# Side-chain substitutions in a minibinder against a Burkholderiales nucleotidyl transferase domain

The target is a polymerase nucleotidyl transferase domain-containing protein from Burkholderiales, and the chain shown may be one domain of it.

Target sequence: MHASLARRLPEIAALCKQYGVAHLELFGSATTPDFQPTTSDYDFLVELDAQAPGSRARRWTELADALESLLGRPVDLVNPRYIRNPYFLEAVNRSRTVVYDRQASQAAG

Its binding site consists of a helix face, neighbouring loops and a strand residue. The partner is a minibinder of 64 residues.

Starting binder sequence: PREVPDPELGADALREVLEDLGIDADLYEVDRVMQDGANFVFVFRAKESKEPYRLTAPIAALPQ

On the target, a loop containing Ser55 leads into the helix bearing Arg56, Ala57, Arg58, Trp60, Thr61 and Asp65. Asp76 lies on the strand, and Asn79, Arg81 and Tyr82 occupy a second loop.

All structures and binding effects described here are computed, and none is measured. Each design makes one substitution in the incumbent, the best binder up to that point.

## A60L

The A60L variant's predicted affinity for the target is far lower than that of the starting design. Ala60, in the binder's C-terminal loop, hydrogen-bonds through its backbone to target Arg58. With leucine, the complex cannot be modelled reliably. The bond requires no particular side chain, so a plausible inference is that leucine's bulk keeps the loop from settling against the target. Alanine stays.

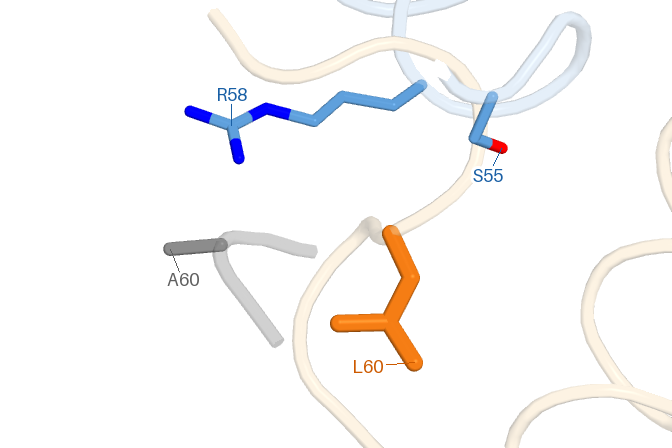
A60L is laid onto the earlier design's pose, with the old side chain in gray, the new one in orange and target Ser55 and Arg58 in blue. Here and below, any dashes link polar atoms that lie close in one sampled model; some don't hold up in repeat predictions, and the text doesn't count them.

## Q35H

Predicted binding worsens with Q35H. Gln35, on the binder's first strand, rests against target Thr61 and hydrogen-bonds to Asp65. The histidine variant's placement is uncertain, leaving no new contacts to compare. Its rigid ring may reach the aspartate less easily than a flexible chain does. The substitution is dropped.

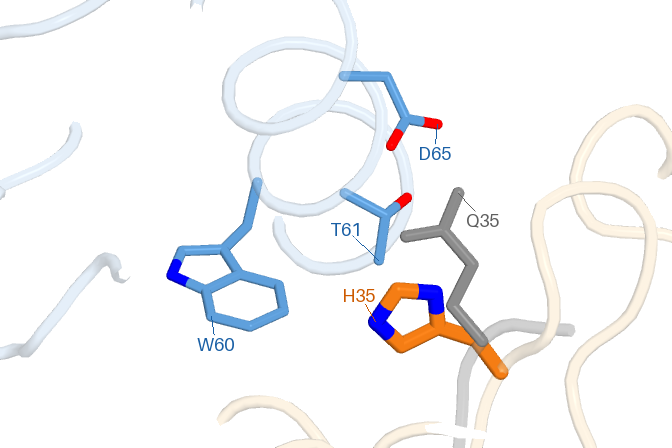
Q35H is shown with target Trp60, Thr61 and Asp65.

## D6N

Set against the incumbent, D6N is computed to be far worse. Asp6, in the binder's N-terminal loop, hydrogen-bonds to target Asn79 and lies against both that residue and Tyr82. The variant yields no dependable binding geometry. Asparagine is nearly the same size but is neutral and exchanges an acceptor oxygen for a donor group, which suggests that the carboxylate itself matters. Aspartate is retained.

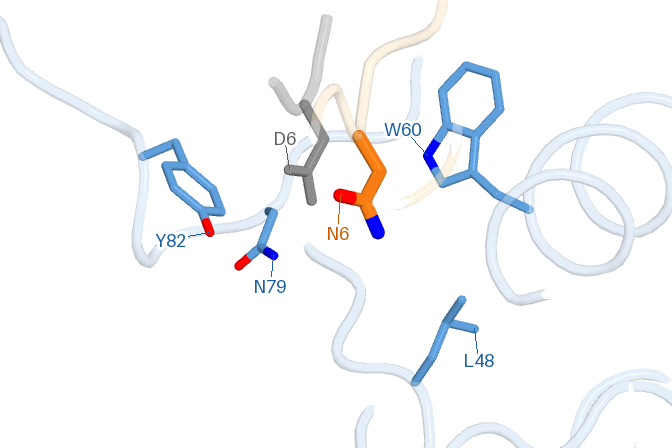
D6N is superimposed on the earlier design's pose, beside target Leu48, Trp60, Asn79 and Tyr82.

## Q35R

The modelled affinity of the Q35R variant is higher than the incumbent's. Arginine preserves the contact with target Thr61 and replaces the hydrogen bond to Asp65 with a salt bridge. Its long stem and positive tip appear well matched to this pair.

Other contacts shift too. Binder Glu16 and Pro63 gain packing against target Ser55, as does binder Ile59 against Thr61, while binder Arg2 loses its contacts with Trp60, Ala64 and Asp65. The Q35R design becomes the incumbent.

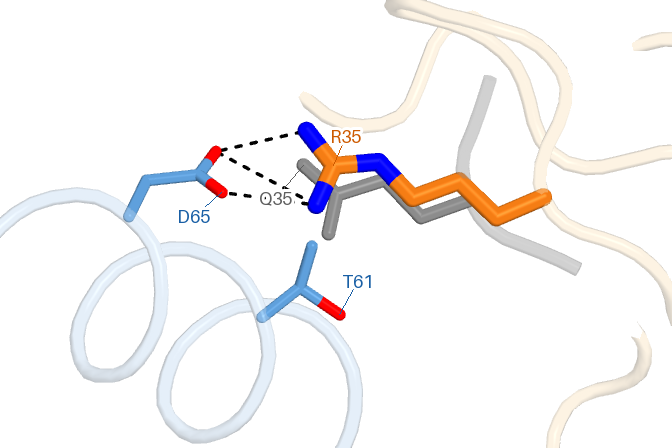
Q35R is shown with target Thr61 and Asp65.

## V4I

Binding is predicted to improve with V4I. This binder loop position touches target Trp60 in the starting design, but neither the incumbent's valine nor the new isoleucine has a persistent target contact. The contacts therefore do not explain the gain. V4I is carried forward with Q35R.

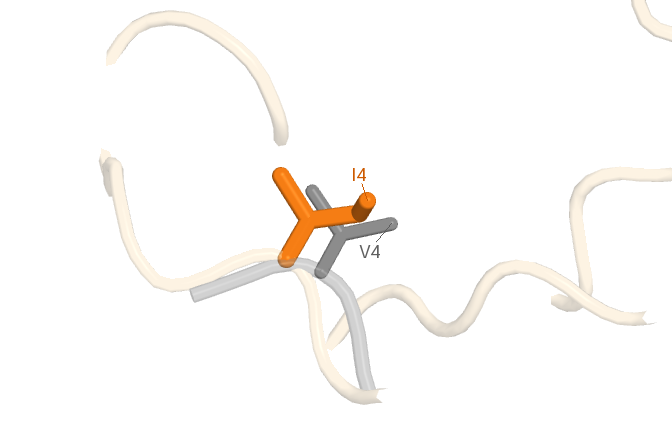
V4I is shown with no target residue near enough to draw.

## I59Q

Relative to the incumbent, I59Q comes out far worse in the prediction. Ile59, in the binder's C-terminal loop, leans on target Arg58. Glutamine gives this up for a hydrogen bond to target Thr61, against which binder Phe40 also gains packing. Arginine's hydrocarbon stem is a good partner for a nonpolar side chain, and a hydrogen bond that competes with water probably cannot repay its loss. Isoleucine stays.

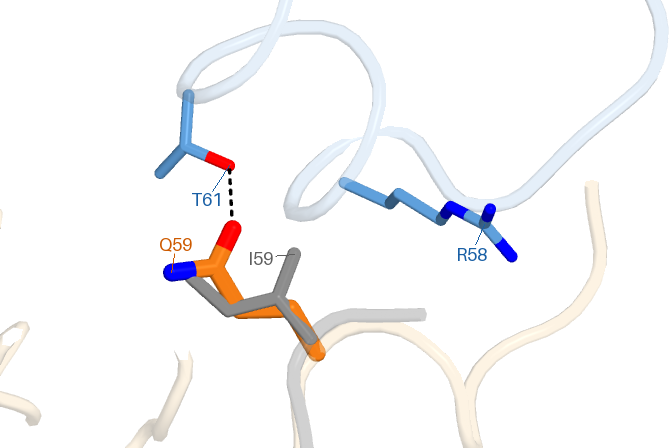
I59Q appears beside target Arg58 and Thr61.

## E8A

The E8A variant's expected affinity falls far below the incumbent's. Glu8, on the binder's first helix, lies against target Tyr82 and hydrogen-bonds to it. Alanine only grazes Tyr82 and Arg56, apparently lacking both the reach and the acceptor group for this part of the site. The incumbent is unchanged.

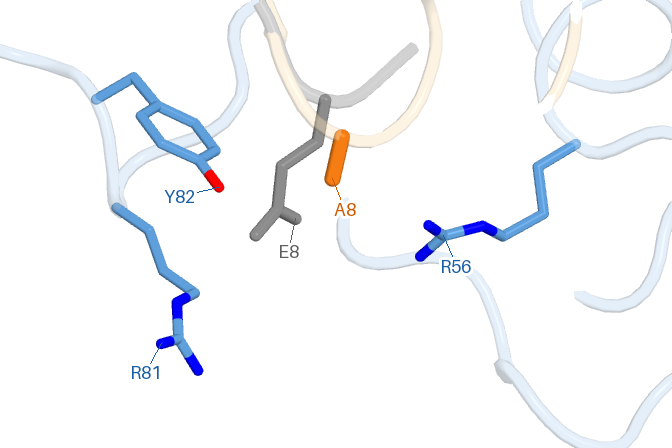
E8A is shown with target Arg56, Arg81 and Tyr82.

## A60S

Computed binding holds about level with A60S. Serine makes the same backbone hydrogen bond to target Arg58 as alanine. Taken with the leucine result, this suggests that small size matters more than polarity at this loop position. The incumbent keeps alanine.

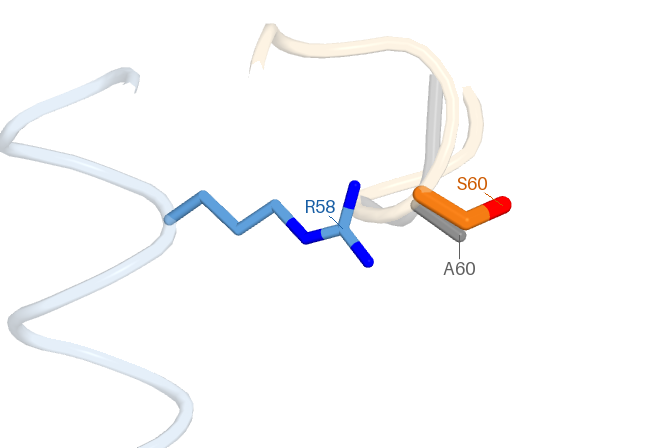
A60S appears beside target Arg58.

## V33F

Against the incumbent, V33F is predicted to be far better. Val33, on the binder's first strand, makes no lasting contact with the target, whereas phenylalanine reaches target Ala57. Binder Phe40 also gains packing against Thr61. An alanine leaves room on a helix surface for a large nonpolar partner, and the new ring probably fills that space. V33F joins V4I and Q35R in the incumbent.

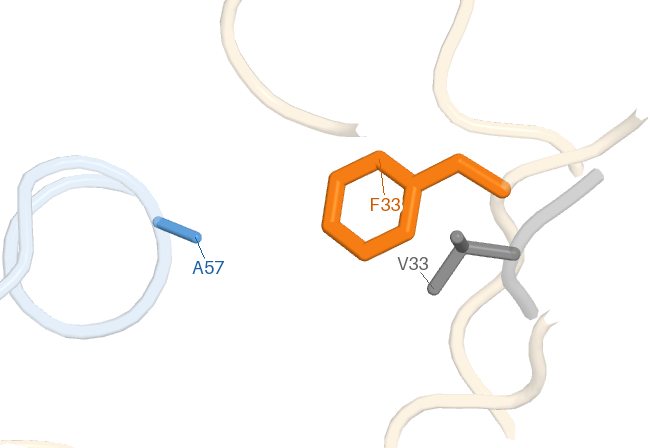
V33F is shown with target Ala57.

## K50G

The K50G variant's modelled affinity is about the same as the incumbent's. Neither lysine nor glycine engages the target steadily from this position on the binder's third strand, which is consistent with the neutral result. Lysine remains.

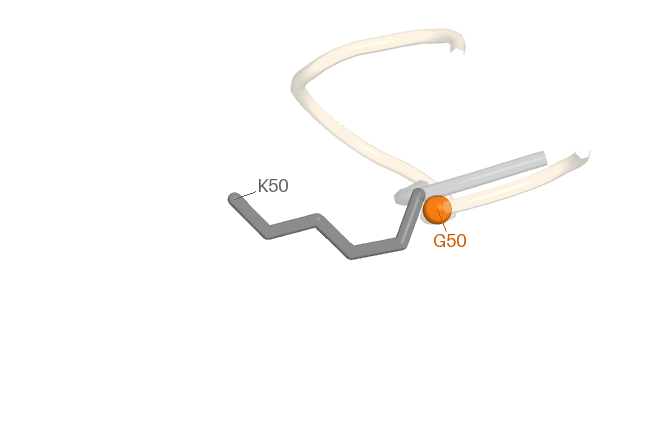
K50G is shown with no target residue within drawing range.

## R35Q

Binding is expected to weaken with R35Q, which restores the starting residue. Glutamine still rests on target Thr61, but the salt bridge to Asp65 disappears and the original hydrogen bond does not return. Arginine is thus preferred in two different backgrounds, probably for its charge pairing, and is kept.

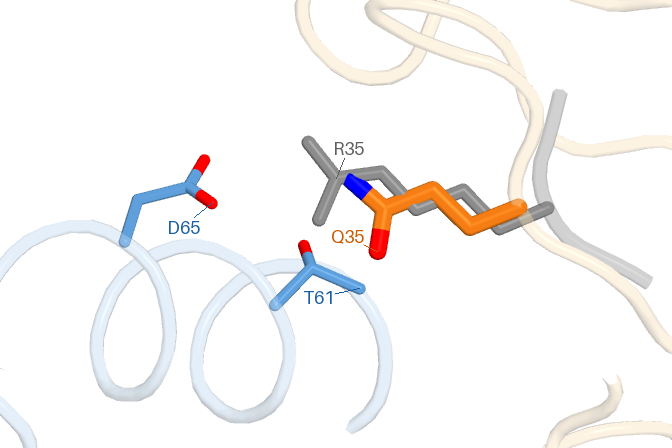
R35Q appears beside target Thr61 and Asp65.

## F40T

Compared with the incumbent, F40T is computed to be far worse. Phe40, on the binder's second strand, covers target Ala57 and Thr61, while the smaller threonine touches only Thr61.

The effects spread. Binder Arg35 loses its salt bridge to Asp65, and binder Glu16 and Ile59 lose their packing against Ser55 and Arg58, respectively. New contacts form from binder Arg2, Ile4 and Arg35 to target Asp41, Trp60 and Ala64, in that order, but do not compensate. The ring seems to help position the wider interface, and it is retained.

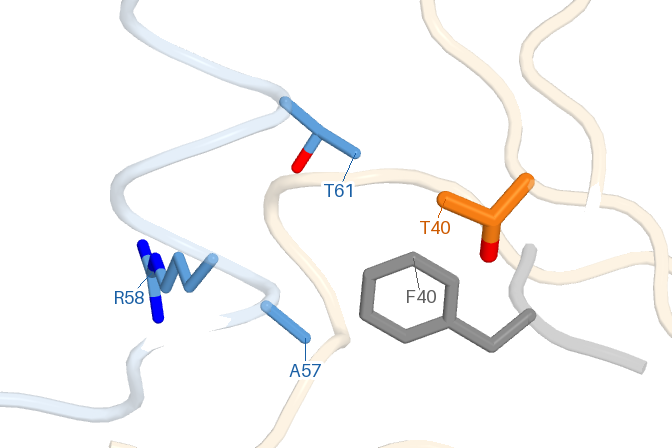
F40T is shown with target Ala57, Arg58 and Thr61.

## R35A

The predicted affinity of the R35A variant is far lower than the incumbent's. Alanine cannot pair with target Asp65 and scarcely reaches Thr61. Losing both of arginine's interactions likely outweighs the new packing of binder Phe40 against target Arg58 and binder Pro63 against Gly54. The substitution is set aside.

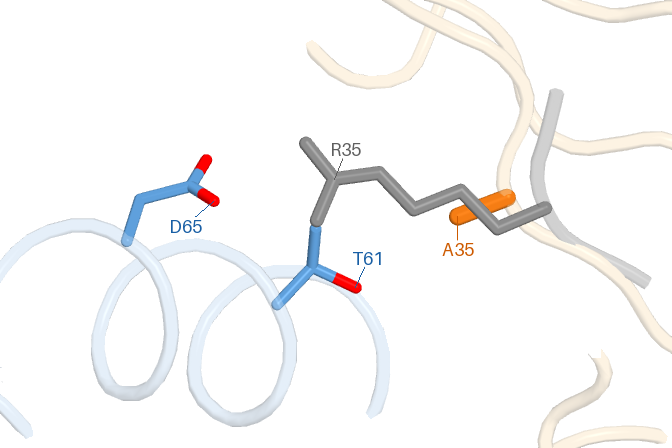
R35A appears with target Thr61 and Asp65.

## E8R

Modelled binding worsens with E8R. In the present incumbent, Glu8 forms a salt bridge with target Arg81 in addition to its hydrogen bond and packing with Tyr82. Arginine loses these and brings a positive charge close to target Arg56, while binder Asp6 loses its packing against Asn79.

Both substitutions at position 8 point to a preference for an acid, although the contacts do not establish why alanine, in an earlier background, costs more. Glutamate stays.

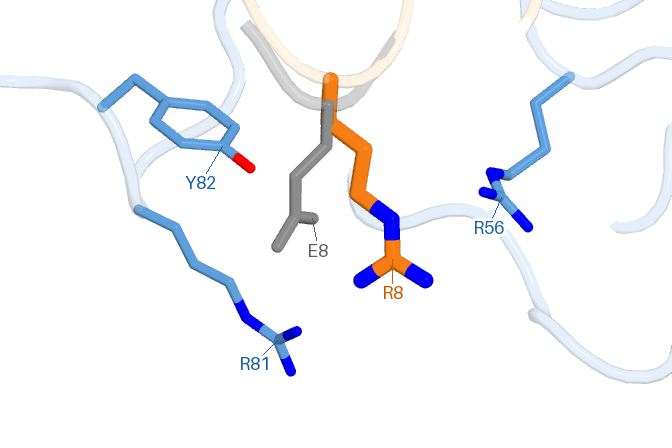
E8R is shown with target Arg56, Arg81 and Tyr82.

## R35S

Next to the incumbent, R35S is predicted to be worse. Serine maintains contact with neither target Thr61 nor Asp65, though binder Phe40 gains a contact with Arg58. The loss again fits a need for length and positive charge, but the contacts leave unexplained why serine fares less badly than alanine. Arginine remains.

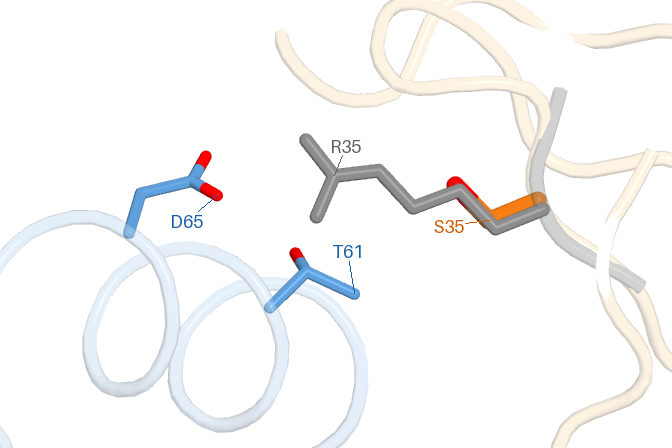
R35S appears beside target Thr61 and Asp65.

## D12E

The D12E variant's computed affinity roughly equals the incumbent's. From the binder's first helix, either acid forms a salt bridge with target Arg56, whose flexibility presumably accommodates the extra methylene group. Aspartate is kept.

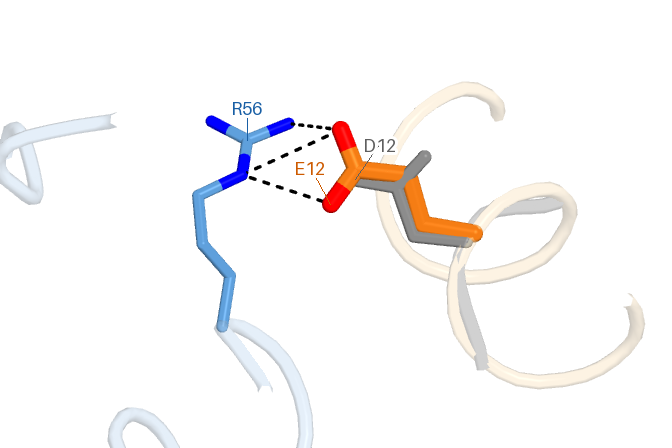
D12E is shown with target Arg56.

## V4I, V33F and Q35R together

The best design overall carries V4I, V33F and Q35R. It is predicted to bind far better than the starting design, and its interface is modelled with confidence.

Final binder sequence: PREIPDPELGADALREVLEDLGIDADLYEVDRFMRDGANFVFVFRAKESKEPYRLTAPIAALPQ

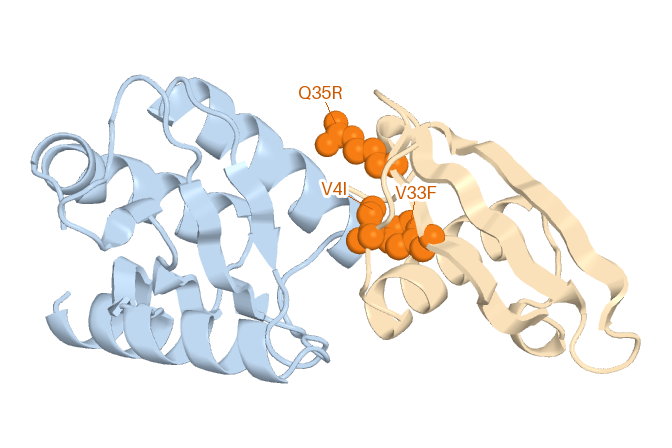
The whole final complex is shown with the target in pale blue, the binder in pale orange and the side chains changed by V4I, V33F and Q35R as orange spheres.

## What the predictions favor

Along the target helix, the predictions favor nonpolar packing flanked by complementary charges. Phenylalanines at binder positions 33 and 40 cover target Ala57, with Phe40 extending to Thr61. On one side, a long, positive side chain at position 35 pairs with target Asp65. On the other, either acid at position 12 pairs with Arg56. Binder Leu9 also lies against Arg56, Ala57 and Trp60, though no substitution tests it.

At the target loop bearing Asn79, Arg81 and Tyr82, the preference is for carboxylates at binder positions 6 and 8. Around target Arg58, it is for a nonpolar residue at position 59 and a small one at position 60, in a binder loop that makes its hydrogen bonds through the backbone. Isoleucine is favored over valine at position 4, without an evident contact to explain it.

The predictions argue against removing or reversing the charge at position 8, neutralizing Asp6, and replacing Arg35 with a shorter, neutral residue. They also disfavor trading Phe40 or Ile59 for a polar side chain and adding leucine's bulk at position 60.